Engineer: The target is an OmpA-like domain-containing protein from Chryseobacterium ginsenosidimutans.

Target sequence: MNVGEASQIASLAKGIDKKDPTLLDKEKWFTIENLYFETDSEKLKPGSEAQLDNIAKLLTAYPTLKLKLGGYTDNTGNEESNKTLSNLRAQSAKLYLMNLGIAADRIEAEGYGSQFPVCAENDTDECKAQNRRIAVRVLSW

Starting minibinder: SEEARKIIKMFIANIKEQKKLLKQPGISPEFRKYILKSLFRDIRDFRKFLKDPENRKIAEEVLKEQ

Modelled complex:
């Protein structure tokens, strides 16, 4: 049951519980809501890790589950730098999960820079904030 | 035991991944410090786990399987 922003990870969890085969679709990504980084940094802001904690619980509950984290930026700045930063942000989120006891080989992480915006109008602060994100998809279960 | 094997595989994978992450370009000094703290904690905890000779034997087997 998905009724709000915080519910994308809840929707993922529900799909895994039901073994919904559409989750293996390479285009099926779930945004990790309310996950924030320090400005121009891969450092997670303290207190913004609640959905990563929920992902760790999911990985613990389903021991064969493997996930991929994708990092994304808005369209500002140099694209080579955007890809590097988005990759480091995805890796930072992965390290957080590893520190909660998740084995590294269950999590892939990759940065995509400004590719694949969820909000195509990249000229407002609201749209840019939506595009600055980490998303997760199911690799296998 | 299977539980011990699983724990050993996790330590090996996570230590390896953290070492690889330290080599990534563009890592901030603050993030580098965080990775090192995490890495050394895992190495310390793994060494403690391997003080049991049975666990050490399983670890040697796991490393050969690579």
């Amino acid at each position: 049951m998905n009724v709000g922003e915080a519910s994308q990870i809840a929707s993922l969890a529900k799909g895994i519980d039901k073994k919904d085969p559409t989750l293996l679709d390479k285009e099926k990504w779930f945004t990790i809501e309310n996950l924030y980084f320090e400005t121009d940094s891969e450092k997670l802001k303290p207190g913004s890790e609640a959905q990563l904690d929920n992902i760790a619980k999911l990985l613990t509950a389903y021991p064969t589950l493997k996930l991929k984290l994708g990092g994304y930026t808005d369209n500002t700045g140099n694209e080579e730098s955007n890809k590097t930063l988005s990759n480091l942000r995805a890796q930072s989120a992965k390290l957080y999960l590893m520190n909660l006891g998740i084995a590294a080989d269950r999590i892939e992480a990759e940065g995509y820079g400004s590719q694949f915006p969820v909000c195509a109008e990249n000229d407002t602060d609201e749209c840019k904030a939506q595009n600055r994100r980490i998303a997760v998809r199911v690799l296998s279960w | 035991s299977e539980e011990a094997r699983k724990i050993i595989k996790m330590f090996i994978a996570n230590i390896k991944e953290q070492k690889k992450l330290l080599k990534q370009p563009g890592i901030s000094p603050e993030f580098r410090k965080y990775i090192l703290k995490s890495l050394f904690r895992d190495i310390r905890d793994f060494r403690k786990f391997l003080k049991d000779p049975e666990n050490r034997k399983i670890a040697e087997e796991v490393l050969k399987e690579q």

Analyst: All structures and binding effects here are computed predictions, not measurements.

Engineer: What does Tyr34Trp do, in the binder's second helix?

Analyst: Predicted affinity is higher. Tyrosine packs against the target's Leu95 and hydrogen-bonds to Asn99. Tryptophan does both and also reaches Ser92 and Tyr96, so the larger ring probably covers this helical surface better. The binder's Arg41 loses its hydrogen bond to Asn99, but this variant becomes the template.

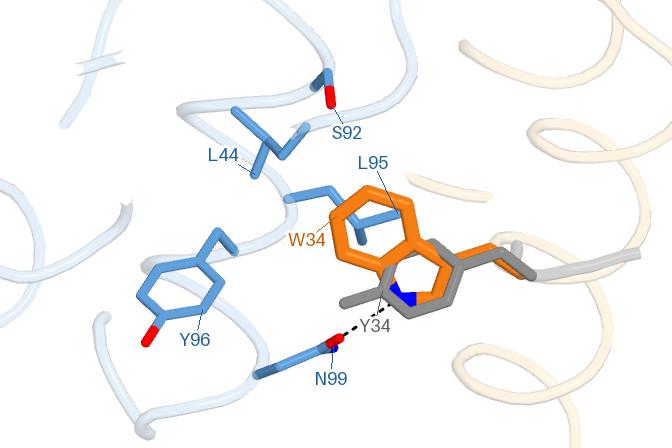
Tyr34Trp near the target's Ser92, Leu95, Tyr96 and Asn99, with the old side chain gray, the new one orange and target residues blue. In every panel, a dashed line is a polar contact in that particular model; the text follows the consensus of the predictions, so the two can differ.

Engineer: And Pro25Gly, in the loop between the binder's helices?

Analyst: It is predicted to be neutral. Proline only grazes the target's Thr84 and Leu88, and glycine makes no lasting contact. The binder gains contacts from Asn14 to the target's Ala103 and from Gln24 to its Gln91, without net benefit. The template stays.

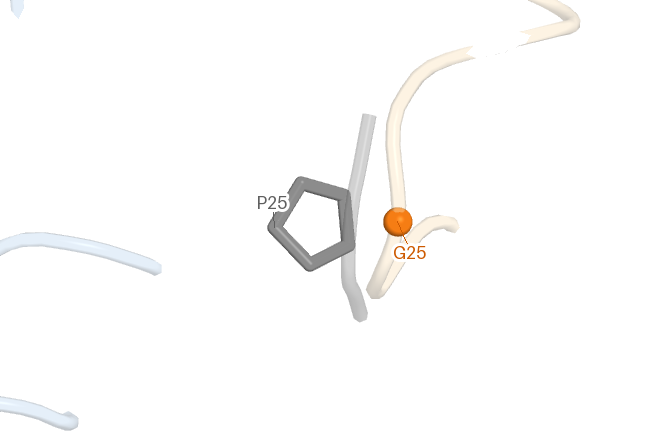
Pro25Gly, with no target residue close enough to draw.

Engineer: What about Asn14His/Glu17Leu/Ile27Arg?

Analyst: Predicted affinity is much lower, and no reliable binding mode emerges. In the template's first helix, Asn14 packs on the target's Met98 and hydrogen-bonds to the backbone of Ile102 and Ala104. Glu17 forms a salt bridge with the target's Lys94, which leucine cannot do, while loop residue Ile27 is peripheral. Losing those polar links is a plausible cause, though no single change can be blamed.

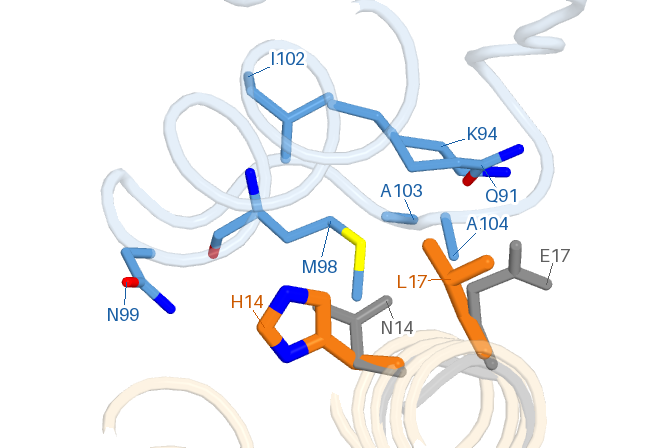
Asn14His and Glu17Leu laid onto the template's pose, near the target's Lys94, Met98, Ile102 and Ala104.

Engineer: How does Glu17Lys/Pro25Glu/Ile35Leu fare?

Analyst: The combination is predicted to be strongly deleterious, leaving the binder's placement uncertain. Besides its salt bridge, Glu17 packs against the target's Lys94, Met98 and Ala104. Lysine there would face a like charge. Since the binder's Pro25 and Ile35 only brush the target, I suspect the charge reversal, but it isn't isolated.

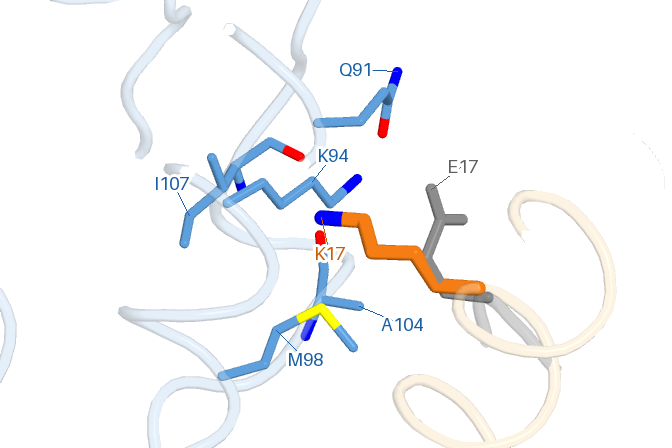
Glu17Lys laid onto the template's pose, near the target's Lys94, Met98 and Ala104.

Engineer: What happens with Ser28His/Phe31Asn/Ser38His?

Analyst: Predicted affinity is far lower, with no convincing complex. The binder's loop residue Ser28 hydrogen-bonds to the target's Glu42. In the second helix, Phe31 packs on the target's Glu42, Ser92 and Leu95, and Ser38 hydrogen-bonds to Asn99. Histidines may be too bulky for the serine sites, and asparagine gives up the ring's nonpolar surface. Any of these could contribute.

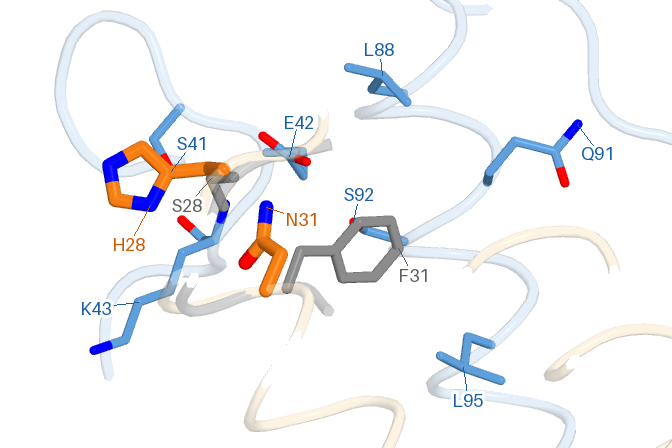
Phe31Asn and Ser28His near the target's Glu42, Ser92 and Leu95.

Engineer: And Gln24Met, in the loop?

Analyst: Predicted affinity is about the same. Glutamine hydrogen-bonds to the target's Asn87, whereas methionine packs against Gln91, and the binder's Asn14 picks up the target's Ala103. It looks like an even trade of polar contact for packing, and the template keeps glutamine.

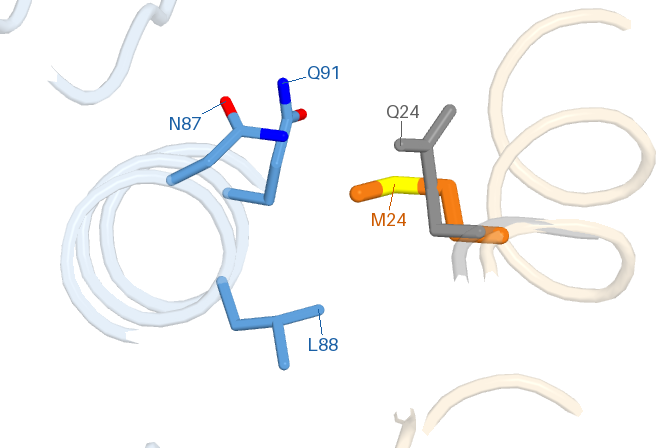
Gln24Met beside the target's Asn87, Leu88 and Gln91.

Engineer: What does Trp34Lys do?

Analyst: It is predicted to be highly deleterious. Lysine hardly reaches the target's Leu95, and gives up the packing on Ser92 and Tyr96 and the hydrogen bond to Asn99. A salt bridge between the binder's Glu30 and the target's Lys43 doesn't compensate. Taken with tyrosine, this suggests the site rewards a broad aromatic face, which a flexible, charged chain cannot supply.

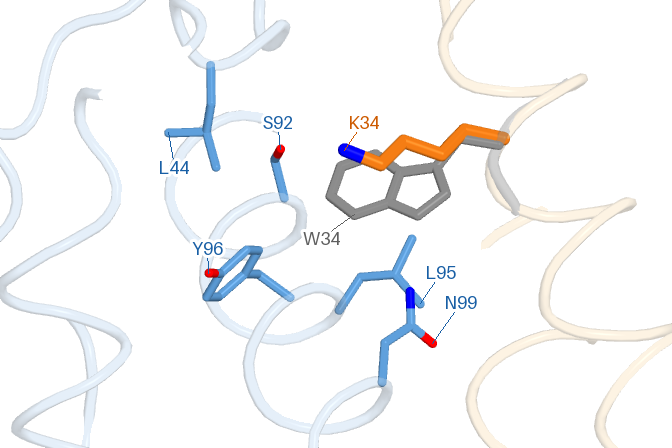
Trp34Lys near the target's Ser92, Leu95, Tyr96 and Asn99.

Engineer: How about Ile27Met?

Analyst: The change is predicted to be neutral. Isoleucine in the binder's loop lightly touches the target's Glu42 and Leu88. Methionine, longer and also nonpolar, settles against Leu88, but that contact apparently adds too little to displace the template.

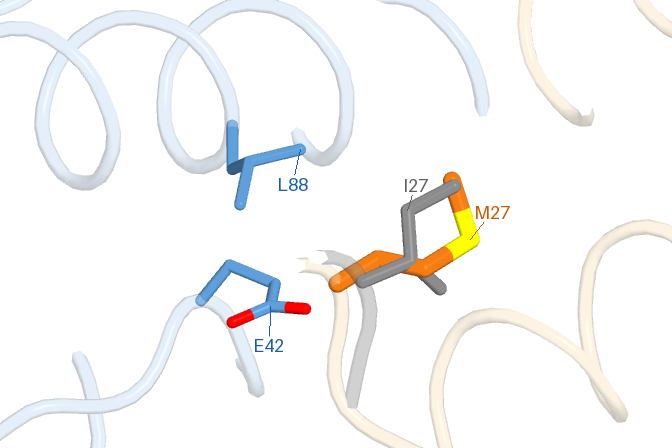
Ile27Met beside the target's Glu42 and Leu88.

Engineer: And Met10Ala, in the first helix?

Analyst: Predicted affinity is lower. Methionine lies against Gly101 and Ala103 in a target loop, while alanine only skims Ala103. Those target residues offer little side chain of their own, so the binder probably has to supply the reach.

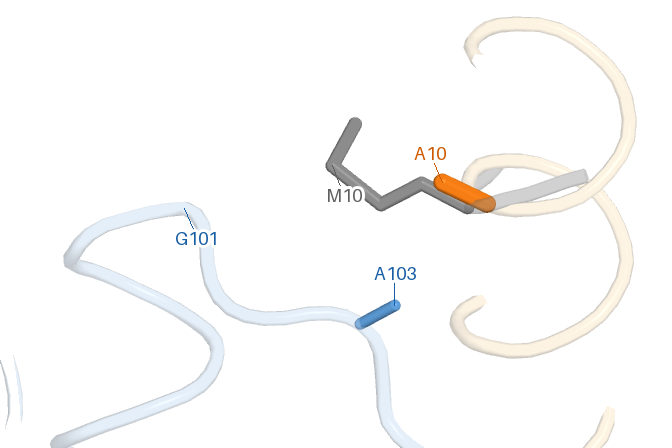
Met10Ala near the target's Gly101 and Ala103.

Engineer: What about Pro25Ala?

Analyst: Predicted affinity is essentially unchanged. Like proline, alanine makes only glancing contact with the target's Thr84 and Leu88. Together with the glycine variant, this suggests the binder's loop doesn't depend on proline's rigidity.

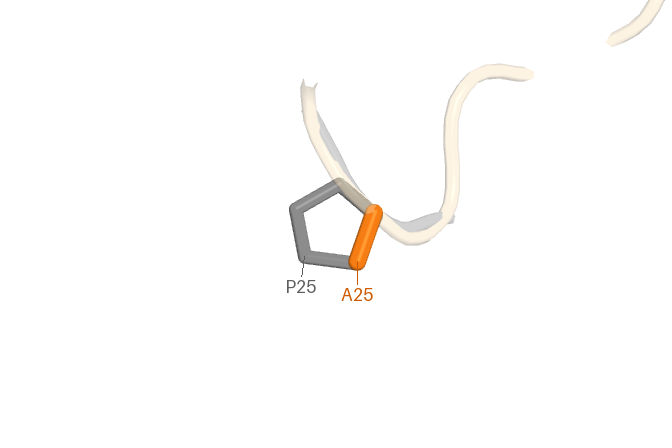
Pro25Ala, with no target residue near enough to show.

Engineer: What does Ile7Lys do?

Analyst: It is predicted to be neutral. Neither side chain, early in the binder's first helix, stays in contact with the target, which likely explains why the added charge is tolerated. The template still carries only Tyr34Trp.

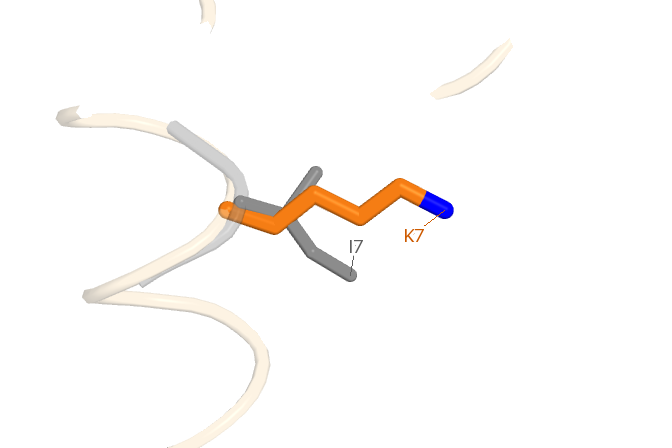
Ile7Lys, with no target residue in drawing range.

Engineer: And Leu21His, further along that helix?

Analyst: This single change is predicted to be severely deleterious, and the binder has no dependable docked position. Leucine packs against the target's Gln91. Although glutamine has a polar tip, its stem can pack with an aliphatic group, and histidine's flat, polar ring presumably fits that space poorly.

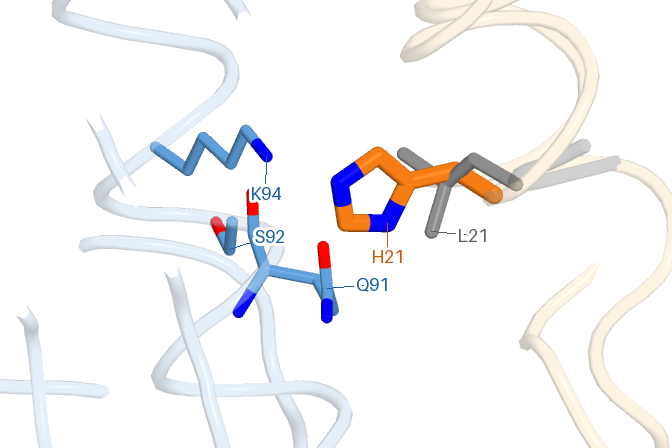
Leu21His laid onto the template's pose, near the target's Gln91, Ser92 and Lys94.

Engineer: How does Gln18Glu/Leu21Arg/Arg41Gln do?

Analyst: Again predicted affinity is much lower, without a trustworthy pose. The binder's Gln18 packs on the target's Leu95 and Met98, where glutamate would put a charge against nonpolar side chains. Arginine replaces the leucine on the target's Gln91, a spot that also rejects histidine. The binder's Arg41 has no persistent contact to lose. The first two changes are the likelier causes, but their effects can't be separated.

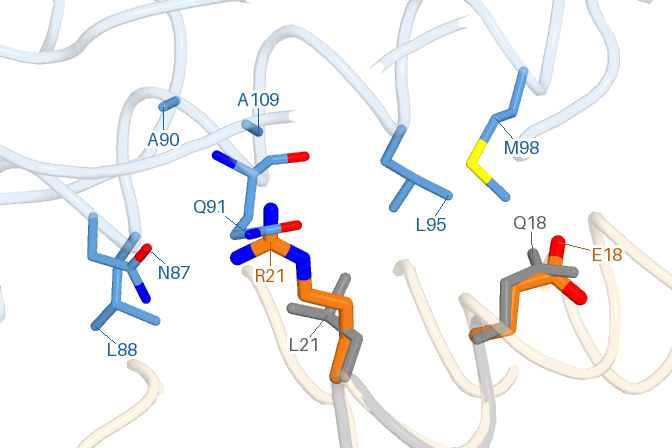
Leu21Arg and Gln18Glu laid onto the template's pose, near the target's Gln91, Leu95 and Met98.

Engineer: What about Met10His/Asn14Phe/Ser28Arg?

Analyst: Predicted affinity is lower, and the binder docks differently. His10 leaves the target's Gly101 and Ala103 for Phe37, Ser41, Leu85, Leu88 and Arg89. Phe14, whose side chain cannot make asparagine's hydrogen bonds, lies on the target's Gln91, Ser92 and Leu95. Arg28 abandons the target's Glu42 for the Met98 backbone and Gly101. The new contacts apparently don't repay the loss of the original arrangement.

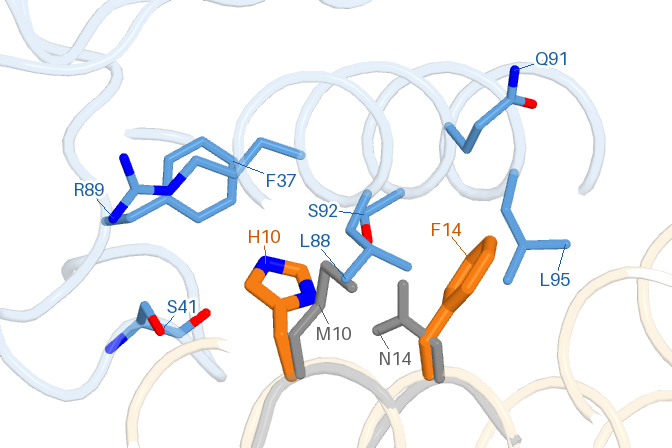
Met10His and Asn14Phe, with the old binder laid onto the new pose, near the target's Phe37, Ser41, Leu88, Gln91 and Leu95.

Engineer: And Phe31Trp?

Analyst: A strongly deleterious effect is predicted. Tryptophan keeps phenylalanine's packing on the target's Glu42, Ser92 and Leu95, and adds Gln91. The binder's Gln24 gains a hydrogen bond to that Gln91, while Trp34 loses its bond to the target's Asn99. The larger ring may crowd the interface, but the contacts don't explain so large a drop.

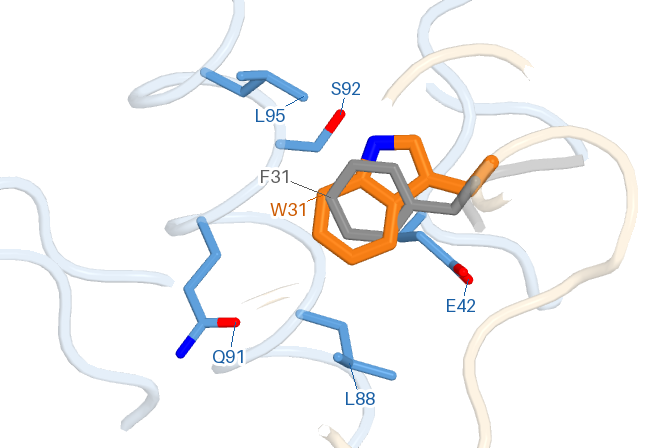
Phe31Trp among the target's Glu42, Leu88, Gln91, Ser92 and Leu95.

Engineer: What happens with Lys20Arg/Gln24Met/Ile27Met?

Analyst: The set is predicted to be beneficial and becomes the template. In the first helix, Lys20 has no stable target contact, whereas arginine hydrogen-bonds to the target's Gln91, despite the like charge of Lys94 nearby. Met24 trades the bond to the target's Asn87 for packing on Gln91, and Met27 only brushes Glu42 and Leu88. The binder's Phe31 shifts from the target's Leu95 toward Leu88. Each methionine alone is predicted to be neutral, so arginine may be responsible, or the changes may cooperate.

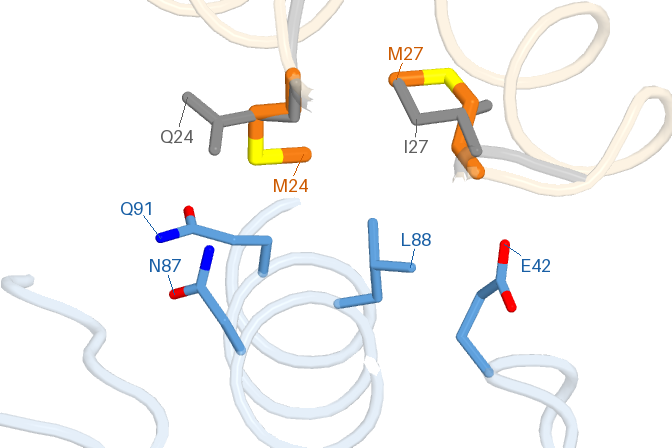
Gln24Met and Ile27Met near the target's Glu42, Asn87, Leu88 and Gln91.

Engineer: And Pro25Gly/Leu36Glu/Phe46Leu?

Analyst: Predicted affinity is about level, so the template stands. Gly25 grazes the target's Thr84 and Leu88 as proline does, and second-helix positions 36 and 46 make no sustained target contact before or after. The target's Asn99 loses its hydrogen bond from the binder's Trp34 and gains one from Arg41, possibly an even exchange.

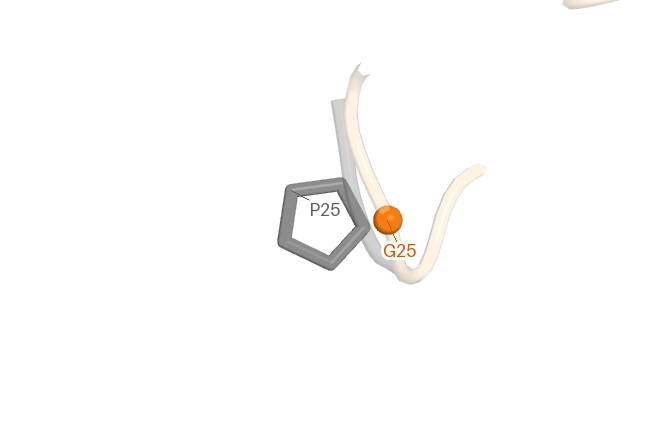
Pro25Gly, with no target residue close enough to appear.

Engineer: Which design is best overall?

Analyst: The one carrying Lys20Arg/Gln24Met/Ile27Met/Tyr34Trp. Its predicted affinity is much higher than the starting design's, and its interface is modelled with confidence.

Final sequence: SEEARKIIKMFIANIKEQKRLLKMPGMSPEFRKWILKSLFRDIRDFRKFLKDPENRKIAEEVLKEQ

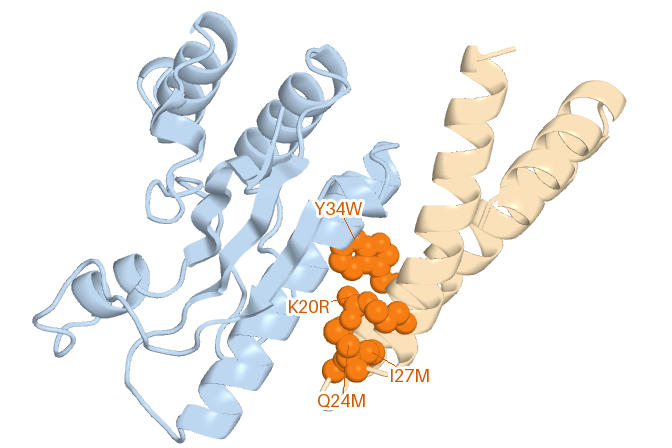
The whole final complex, with the target pale blue, the binder pale orange and side chains that differ from the start as orange spheres.

Engineer: What does this target want from a binder?

Analyst: The predictions favor covering the target helix from Leu88 to Asn99, plus the neighboring loops, with closely fitted side chains. On the binder, single changes support tryptophan at 34 over the target's Leu95 and Tyr96, phenylalanine rather than tryptophan at 31, leucine at 21 against Gln91, and a long nonpolar residue at 10 reaching Ala103.

Evidence for the polar positions comes from combined changes, so it is less certain. It favors Asn14 for the target's backbone at Ile102 and Ala104, Glu17 for Lys94, uncharged Gln18 over Leu95 and Met98, and the small Ser28 and Ser38 for Glu42 and Asn99. Arg20 and Met24 around the target's Gln91 are favored as a set with Met27.

Binder positions 7, 25, 36 and 46 tolerate the replacements tried. The predictions argue against lysine at 34, histidine at 21, extra bulk at 31, trimming 10 to alanine, and probably a positive charge at 17 facing the target's Lys94.